Engineer: The target is a MazG-like NTP pyrophosphohydrolase domain protein from Pasteurellaceae. Its site spans helices and loops, mixing acidic and hydrophobic side chains.

Target: MQQLIKNIEQWAENRNLINGSTPQKQMLKLMEEFGELCGGIARNNPEMIKDAIGDCFVVLVILRKQCKLDEELVYDIHCDNFQDYITSVISSLAQINESLGWDNITVECEISAVVGWLDYIAEYYNLNFQDCIAHAYDQIKDRKGKMIDGVFVKEEDL

Starting antibody Fv: VH: QVHLQQSGAELMKPGASVKISCKATGYTFTDYFIEWVKQRPGHGLEWLGEIVVETGKTHYNEKFKGKATFTTDTSSNTAYMQLSSLTSEDSAVYYCSRLQLSRREDYWGQGTSVTVSS VL: DIVMTQATPSIPVTPGESVSISCRSNKSANYHGIYDDLYWFLQRPGQSPRLLIFRASERLSGVPDRFSGSGSGTAFTLRISRVEAADVGIYFCLQHDYGTYTFGAGTKLELK

Backbone model:
Amino acid sequence: MQQLIKNIEQWAENRNLINGSTPQKQMLKLMEEFGELCGGIARNNPEMIKDAIGDCFVVLVILRKQCKLDEELVYDIHCDNFQDYITSVISSLAQINESLGWDNITVECEISAVVGWLDYIAEYYNLNFQDCIAHAYDQIKDRKGKMIDGVFVKEEDL
Amino acid sequence: QVHLQQSGAELMKPGASVKISCKATGYTFTDYFIEWVKQRPGHGLEWLGEIVVETGKTHYNEKFKGKATFTTDTSSNTAYMQLSSLTSEDSAVYYCSRLQLSRREDYWGQGTSVTVSS
Amino acid sequence: DIVMTQATPSIPVTPGESVSISCRSNKSANYHGIYDDLYWFLQRPGQSPRLLIFRASERLSGVPDRFSGSGSGTAFTLRISRVEAADVGIYFCLQHDYGTYTFGAGTKLELK
């Protein structure tokens, strides 16, 4: 887990995603990826669920780094009922967005809660959480280009 | 090294206003918040609120809304707190602080004593 | 409003003894079952406060291992074993709750 996080952080740094983008843009991307997770769940499609879990995690790692949250990620949360995921994750996402820019304690805590739900959802669908993240990293690790002035620029257009 | 240097002690009359300064050195001032904390014997510490230096946005403890006003001057790396309509209950030591508890860091000014005489 | 209660305003101790300092909250400090958003500060005589214990139980760098934080939810304890003269001061608990900070009234540790 720690090495996967480190690899994602380094990838994002090399593409200027930490300083060349904003937490608000990452929050928008996070909402998109969570929507895709919900789409996978609604269709009972494990491949979509796997992809979306990994993509949500990548976005959350980047968001943590943008907010200068350098602590070890803790995500072991208590989940009693799978059906609570929609309300619980939506509540955490709303609180992250409200707290950006002034309450990093809350941002860190709510990100940890979302990651814990991603882990729980993975287990519910018989997916390995670290495999979901590794899959997402494998898809992006060779992606060429970087953020310039808030726009992702492919290497051939540099 | 991070350092917060506060202005000196103030002896004030009731009904007046006072402005306390907190000069920051040793770090990029706009990267962090400044917290303000009040201390009276028997009342412990009271968080007055904070200012987001980068944006000037403030968040006040509801108890002190209207009593305290936070500002900054980024050209001089200085935060200010103004206390208005002073009473004897405003007699206290006031701290500025850079509380970064998520990173296990806290930096405090030396404190400014405000005495409101009747 | 959150109310932090440190029921004992002062504790006299003999050097070498152990002491426990209590802190209670009217609102659980437990955050999603992940950690308790509770902190301990020490203010030595004539000094500003400083952070001692992070998230109920983790000592900051440079804090001796004779300091031990414990508890969860609404009840927390700071234990100091083998008390030394340097431990004299006022101990405050602090709870963070969605962008607000609430301190306890403090517990003064004094040598007999």

Analyst: Numbering is sequential along each chain. All structures and outcomes here come from computation, not measurement.

Engineer: Light Tyr98 rests against target Gln95 and Thr106. What does Y98K do?

Analyst: It is predicted to impair binding severely, so tyrosine stays. No reliable pose emerges to show whether losing the ring or adding lysine is responsible.

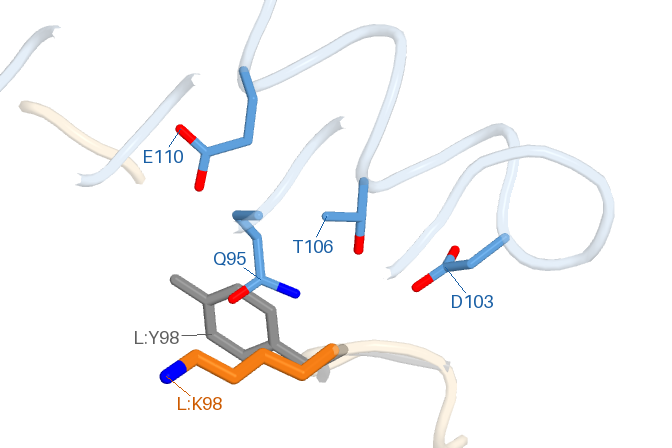
Light Y98K near target Gln95 and Thr106, with the old side chain gray, the new one orange and target residues blue. Throughout, dashed lines are the polar contacts of just the one model drawn; the description keeps to bonds found in a majority of the models.

Engineer: What about light D37E/Y98S? It replaces the same tyrosine, along with Asp37, which grazes target Ile105.

Analyst: The pair is predicted to impair binding and is dropped. Its pose is uncertain. A longer acid may suit hydrophobic Ile105 poorly, but either edit could be responsible.

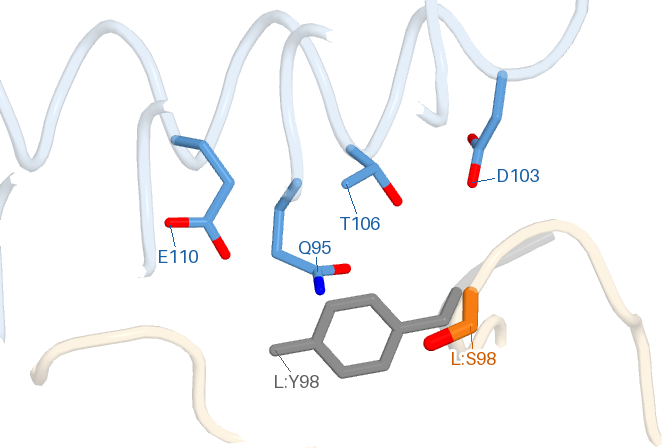
Light Y98S near target Gln95 and Thr106.

Engineer: Heavy Leu101 touches target Ile105, while light Ile34 meets target Val74, Ile77, Ser112 and Ala113. How does heavy L101I/light I34V fare?

Analyst: This mutant is predicted to impair binding, so the start remains the best design so far. It cannot be placed confidently. Shifting a branch or shortening a side chain might loosen the hydrophobic fit.

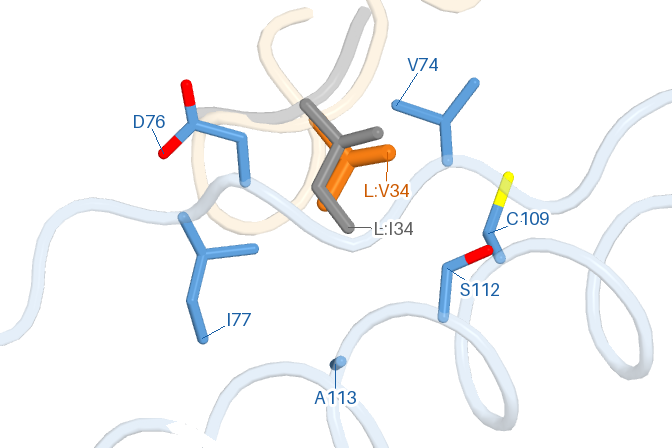
Light I34V among target Val74, Ile77, Ser112 and Ala113.

Engineer: And heavy K57R/light Y31R? The lysine skims target Trp102, and the tyrosine lies against target Cys109.

Analyst: Together they are predicted to improve binding greatly, and both are kept. Heavy Arg57 leans on Trp102. Light Arg31 retains the Cys109 contact and forms a salt bridge with target Glu110, although light Ile34 loses target Ala113. Charge pairing and added packing may both contribute.

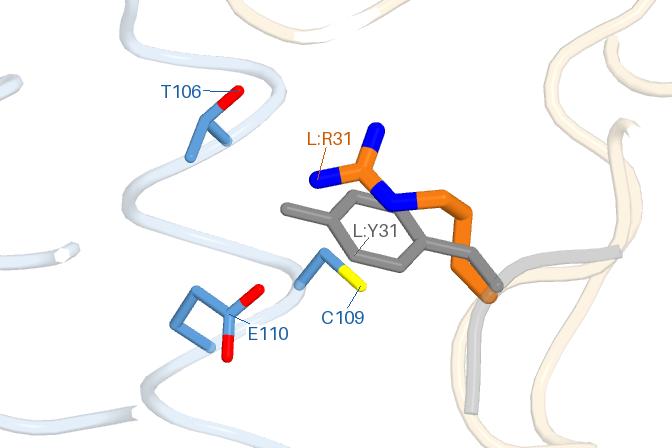
Light Y31R beside target Thr106, Cys109 and Glu110.

Engineer: Heavy Ser102, in CDR-H3, only brushes target Glu71, Ile105 and Glu108. What happens with S102K?

Analyst: It is predicted to impair binding sharply and is discarded. There is no trustworthy pose, but lysine may be too long for this spot despite the nearby acids.

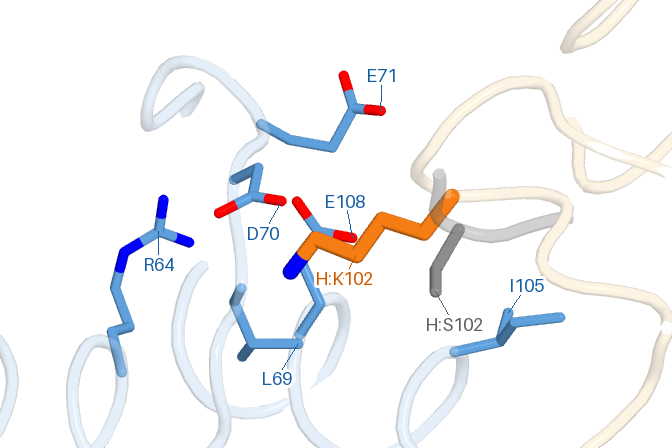
Heavy S102K laid onto the earlier design's pose, near target Glu71, Ile105 and Glu108.

Engineer: Take that serine again in heavy S102T/light Y35F, where the tyrosine contacts target Cys109.

Analyst: This pair is predicted to improve binding and becomes the best design so far. Heavy Thr102 nestles against target Leu69, Asn104 and Ile105, light Phe35 keeps Cys109, and light Ile34 regains target Ala113. Threonine's extra methyl may fill a small gap, though removing the tyrosine hydroxyl could also matter.

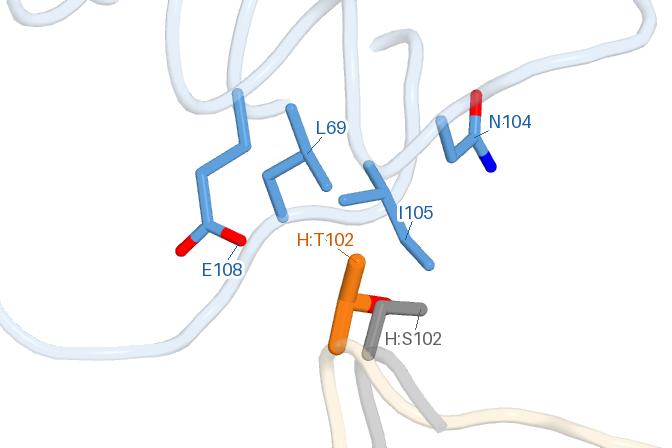
Heavy S102T among target Leu69, Asn104 and Ile105.

Engineer: Heavy Asp31 forms a salt bridge with target Lys68. Light His96 hydrogen-bonds to target Asp103 and touches Ile105. What of heavy D31R/light H96V?

Analyst: The combination is predicted to impair binding badly, and neither edit stays. No dependable pose results. Arginine could repel Lys68, and valine cannot make histidine's hydrogen bond, but their effects cannot be separated.

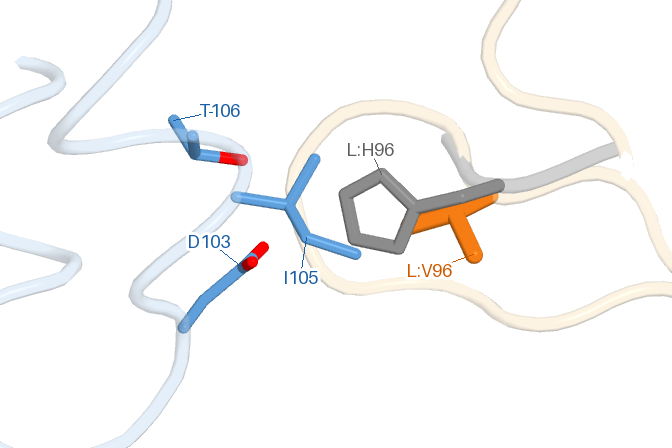
Light H96V near target Asp103, Ile105 and Thr106.

Engineer: Back at light Tyr98, against target Gln95 and Thr106, what does Y98E do?

Analyst: Predicted binding is about the same, and the edit is not adopted. Glutamate only grazes target Trp102, Asp103 and Thr106, and light Ile34 loses target Ala113. The ring thus seems dispensable, suggesting that lysine itself is the trouble in Y98K, for reasons the contacts do not reveal.

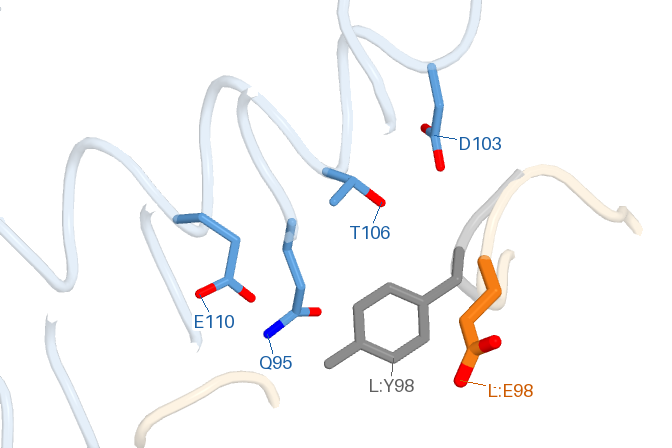
Light Y98E near target Gln95, Asp103 and Thr106.

Engineer: Heavy His59, in CDR-H2, sits against target Trp102. How about H59D?

Analyst: Modelled binding hardly changes, so histidine remains. Aspartate scarcely reaches the tryptophan, which suggests that this contact contributes little.

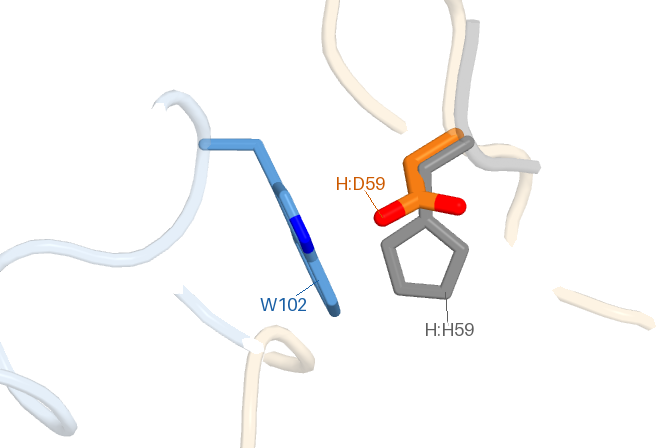
Heavy H59D beside target Trp102.

Engineer: The backbone of light Gly99, in CDR-L3, hydrogen-bonds to target Asp103. What follows from G99P?

Analyst: Proline is predicted to impair binding strongly and is rejected. The pose is unresolved, but proline lacks an amide hydrogen and restricts the backbone, so it probably breaks that bond or distorts the loop.

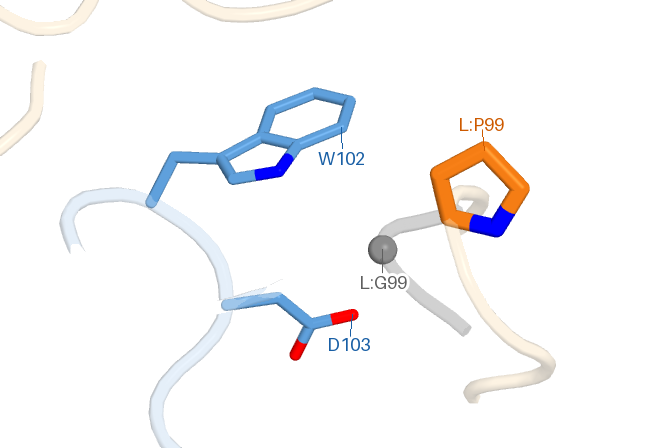
Light G99P near target Trp102 and Asp103.

Engineer: Heavy Phe33, in CDR-H1, presses against target Trp102. And F33N?

Analyst: That edit is predicted to improve binding and is carried forward. Asn33 hydrogen-bonds to the Trp102 backbone, while heavy Arg57 stops packing against that residue. Satisfying a polar backbone group apparently outweighs the lost packing.

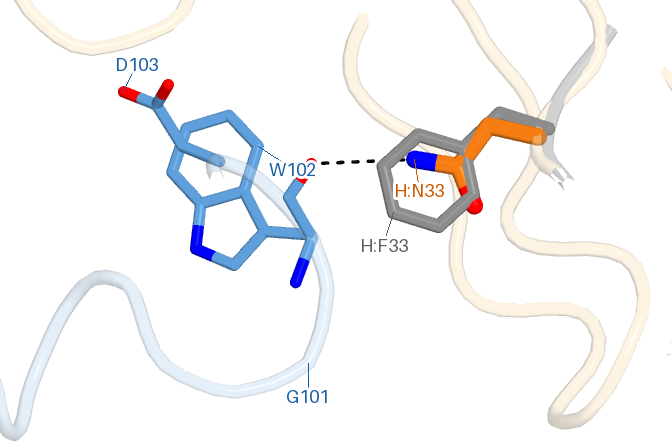
Heavy F33N beside target Gly101, Trp102 and Asp103.

Engineer: Light Asp37, in CDR-L1, makes only glancing contact with target Ile105. What does D37L give?

Analyst: It is predicted to improve binding, giving the best design so far. Leu37 fits against target Ile105 and Cys109, which likely prefer a hydrocarbon neighbour to a charge. Light Ile34 trades target Ser112 for Asp76, light Phe35 picks up Ser112, and light Phe54 reaches target Glu71. Heavy Arg103 loses its hydrogen bond to the target Lys68 backbone.

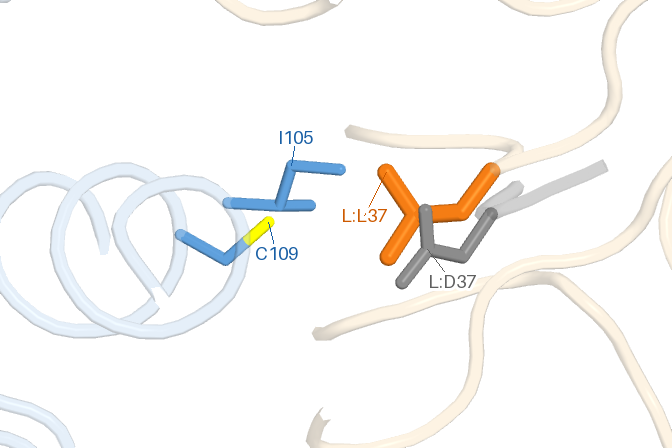
Light D37L beside target Ile105 and Cys109.

Engineer: What about light H96N alone, at the histidine touching target Asp103 and Ile105?

Analyst: Binding is expected to stay level, so histidine is retained. Asparagine keeps Ile105 but loses the Asp103 bond, perhaps offset by a new hydrogen bond from light Arg31 to target Thr106. Losing the Asp103 bond therefore seems insufficient to explain heavy D31R/light H96V.

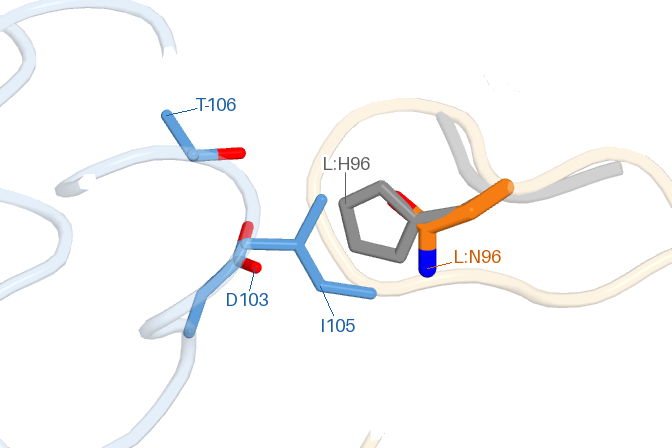
Light H96N near target Asp103, Ile105 and Thr106.

Engineer: Heavy Arg103 pairs with target Asp70. Light His32 hydrogen-bonds to target Glu110 and lies against it and Ala113. How does heavy R103Q/light H32R compare?

Analyst: It leaves predicted binding essentially unchanged and is set aside. Heavy Gln103 swaps the salt bridge for a hydrogen bond to the target Lys68 backbone. Light Arg32 keeps the packing, forms a salt bridge with Glu110 and hydrogen-bonds to target Ser91. Neighbouring contacts also shift, and gains may cancel losses.

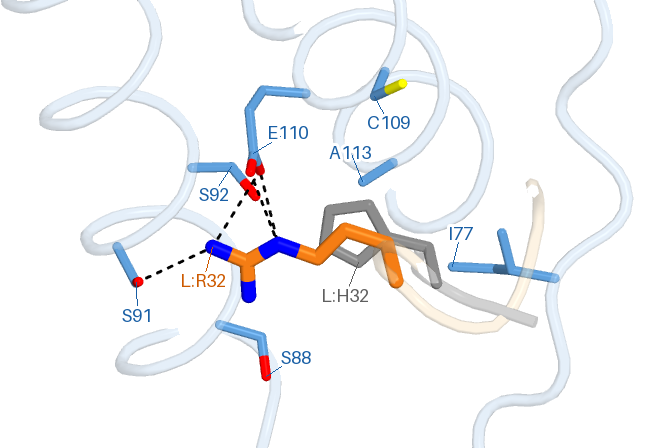
Light H32R near target Ser91, Glu110 and Ala113.

Engineer: Which design is best overall?

Analyst: The one carrying heavy F33N/K57R/S102T and light Y31R/Y35F/D37L, which together are predicted to improve binding greatly over the start. Its interface is confidently modelled, with heavy Arg57 now forming a salt bridge to target Glu98.

Final design: VH: QVHLQQSGAELMKPGASVKISCKATGYTFTDYNIEWVKQRPGHGLEWLGEIVVETGRTHYNEKFKGKATFTTDTSSNTAYMQLSSLTSEDSAVYYCSRLQLTRREDYWGQGTSVTVSS VL: DIVMTQATPSIPVTPGESVSISCRSNKSANRHGIFDLLYWFLQRPGQSPRLLIFRASERLSGVPDRFSGSGSGTAFTLRISRVEAADVGIYFCLQHDYGTYTFGAGTKLELK

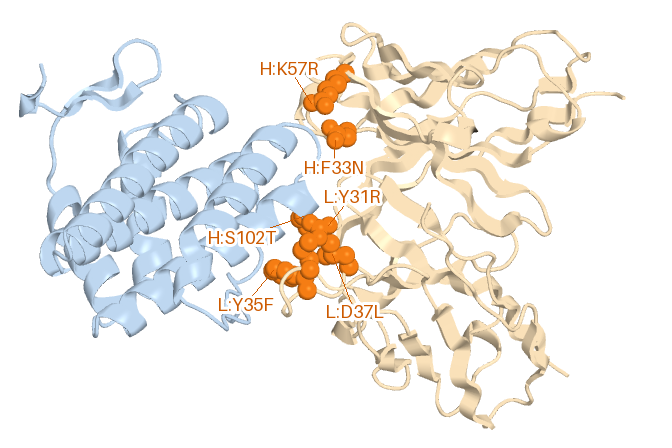
The final complex, with the target pale blue, the binder pale orange and side chains that differ from the start as orange spheres.

Engineer: So what does this target want from a binder?

Analyst: The predictions favor hydrophobic cover over target Ile105 and Cys109, from heavy Leu101 and light Phe35, Leu37 and Tyr101, with light Ile34 alongside and a compact threonine at heavy 102. They also favor hydrogen bonds to the target's Trp102–Asp103 loop, from heavy Asn33 and light Gly99. Around these, arginines at heavy 57, 103 and 104 and light 31 and 55 meet target acids, while heavy Asp31 meets target Lys68. Of the kept edits, only heavy F33N and light D37L show their benefit in isolation.

The predictions disfavor proline at light 99 and lysine at heavy 102 or light 98, so even this acidic site appears to accept positive charge only in particular places.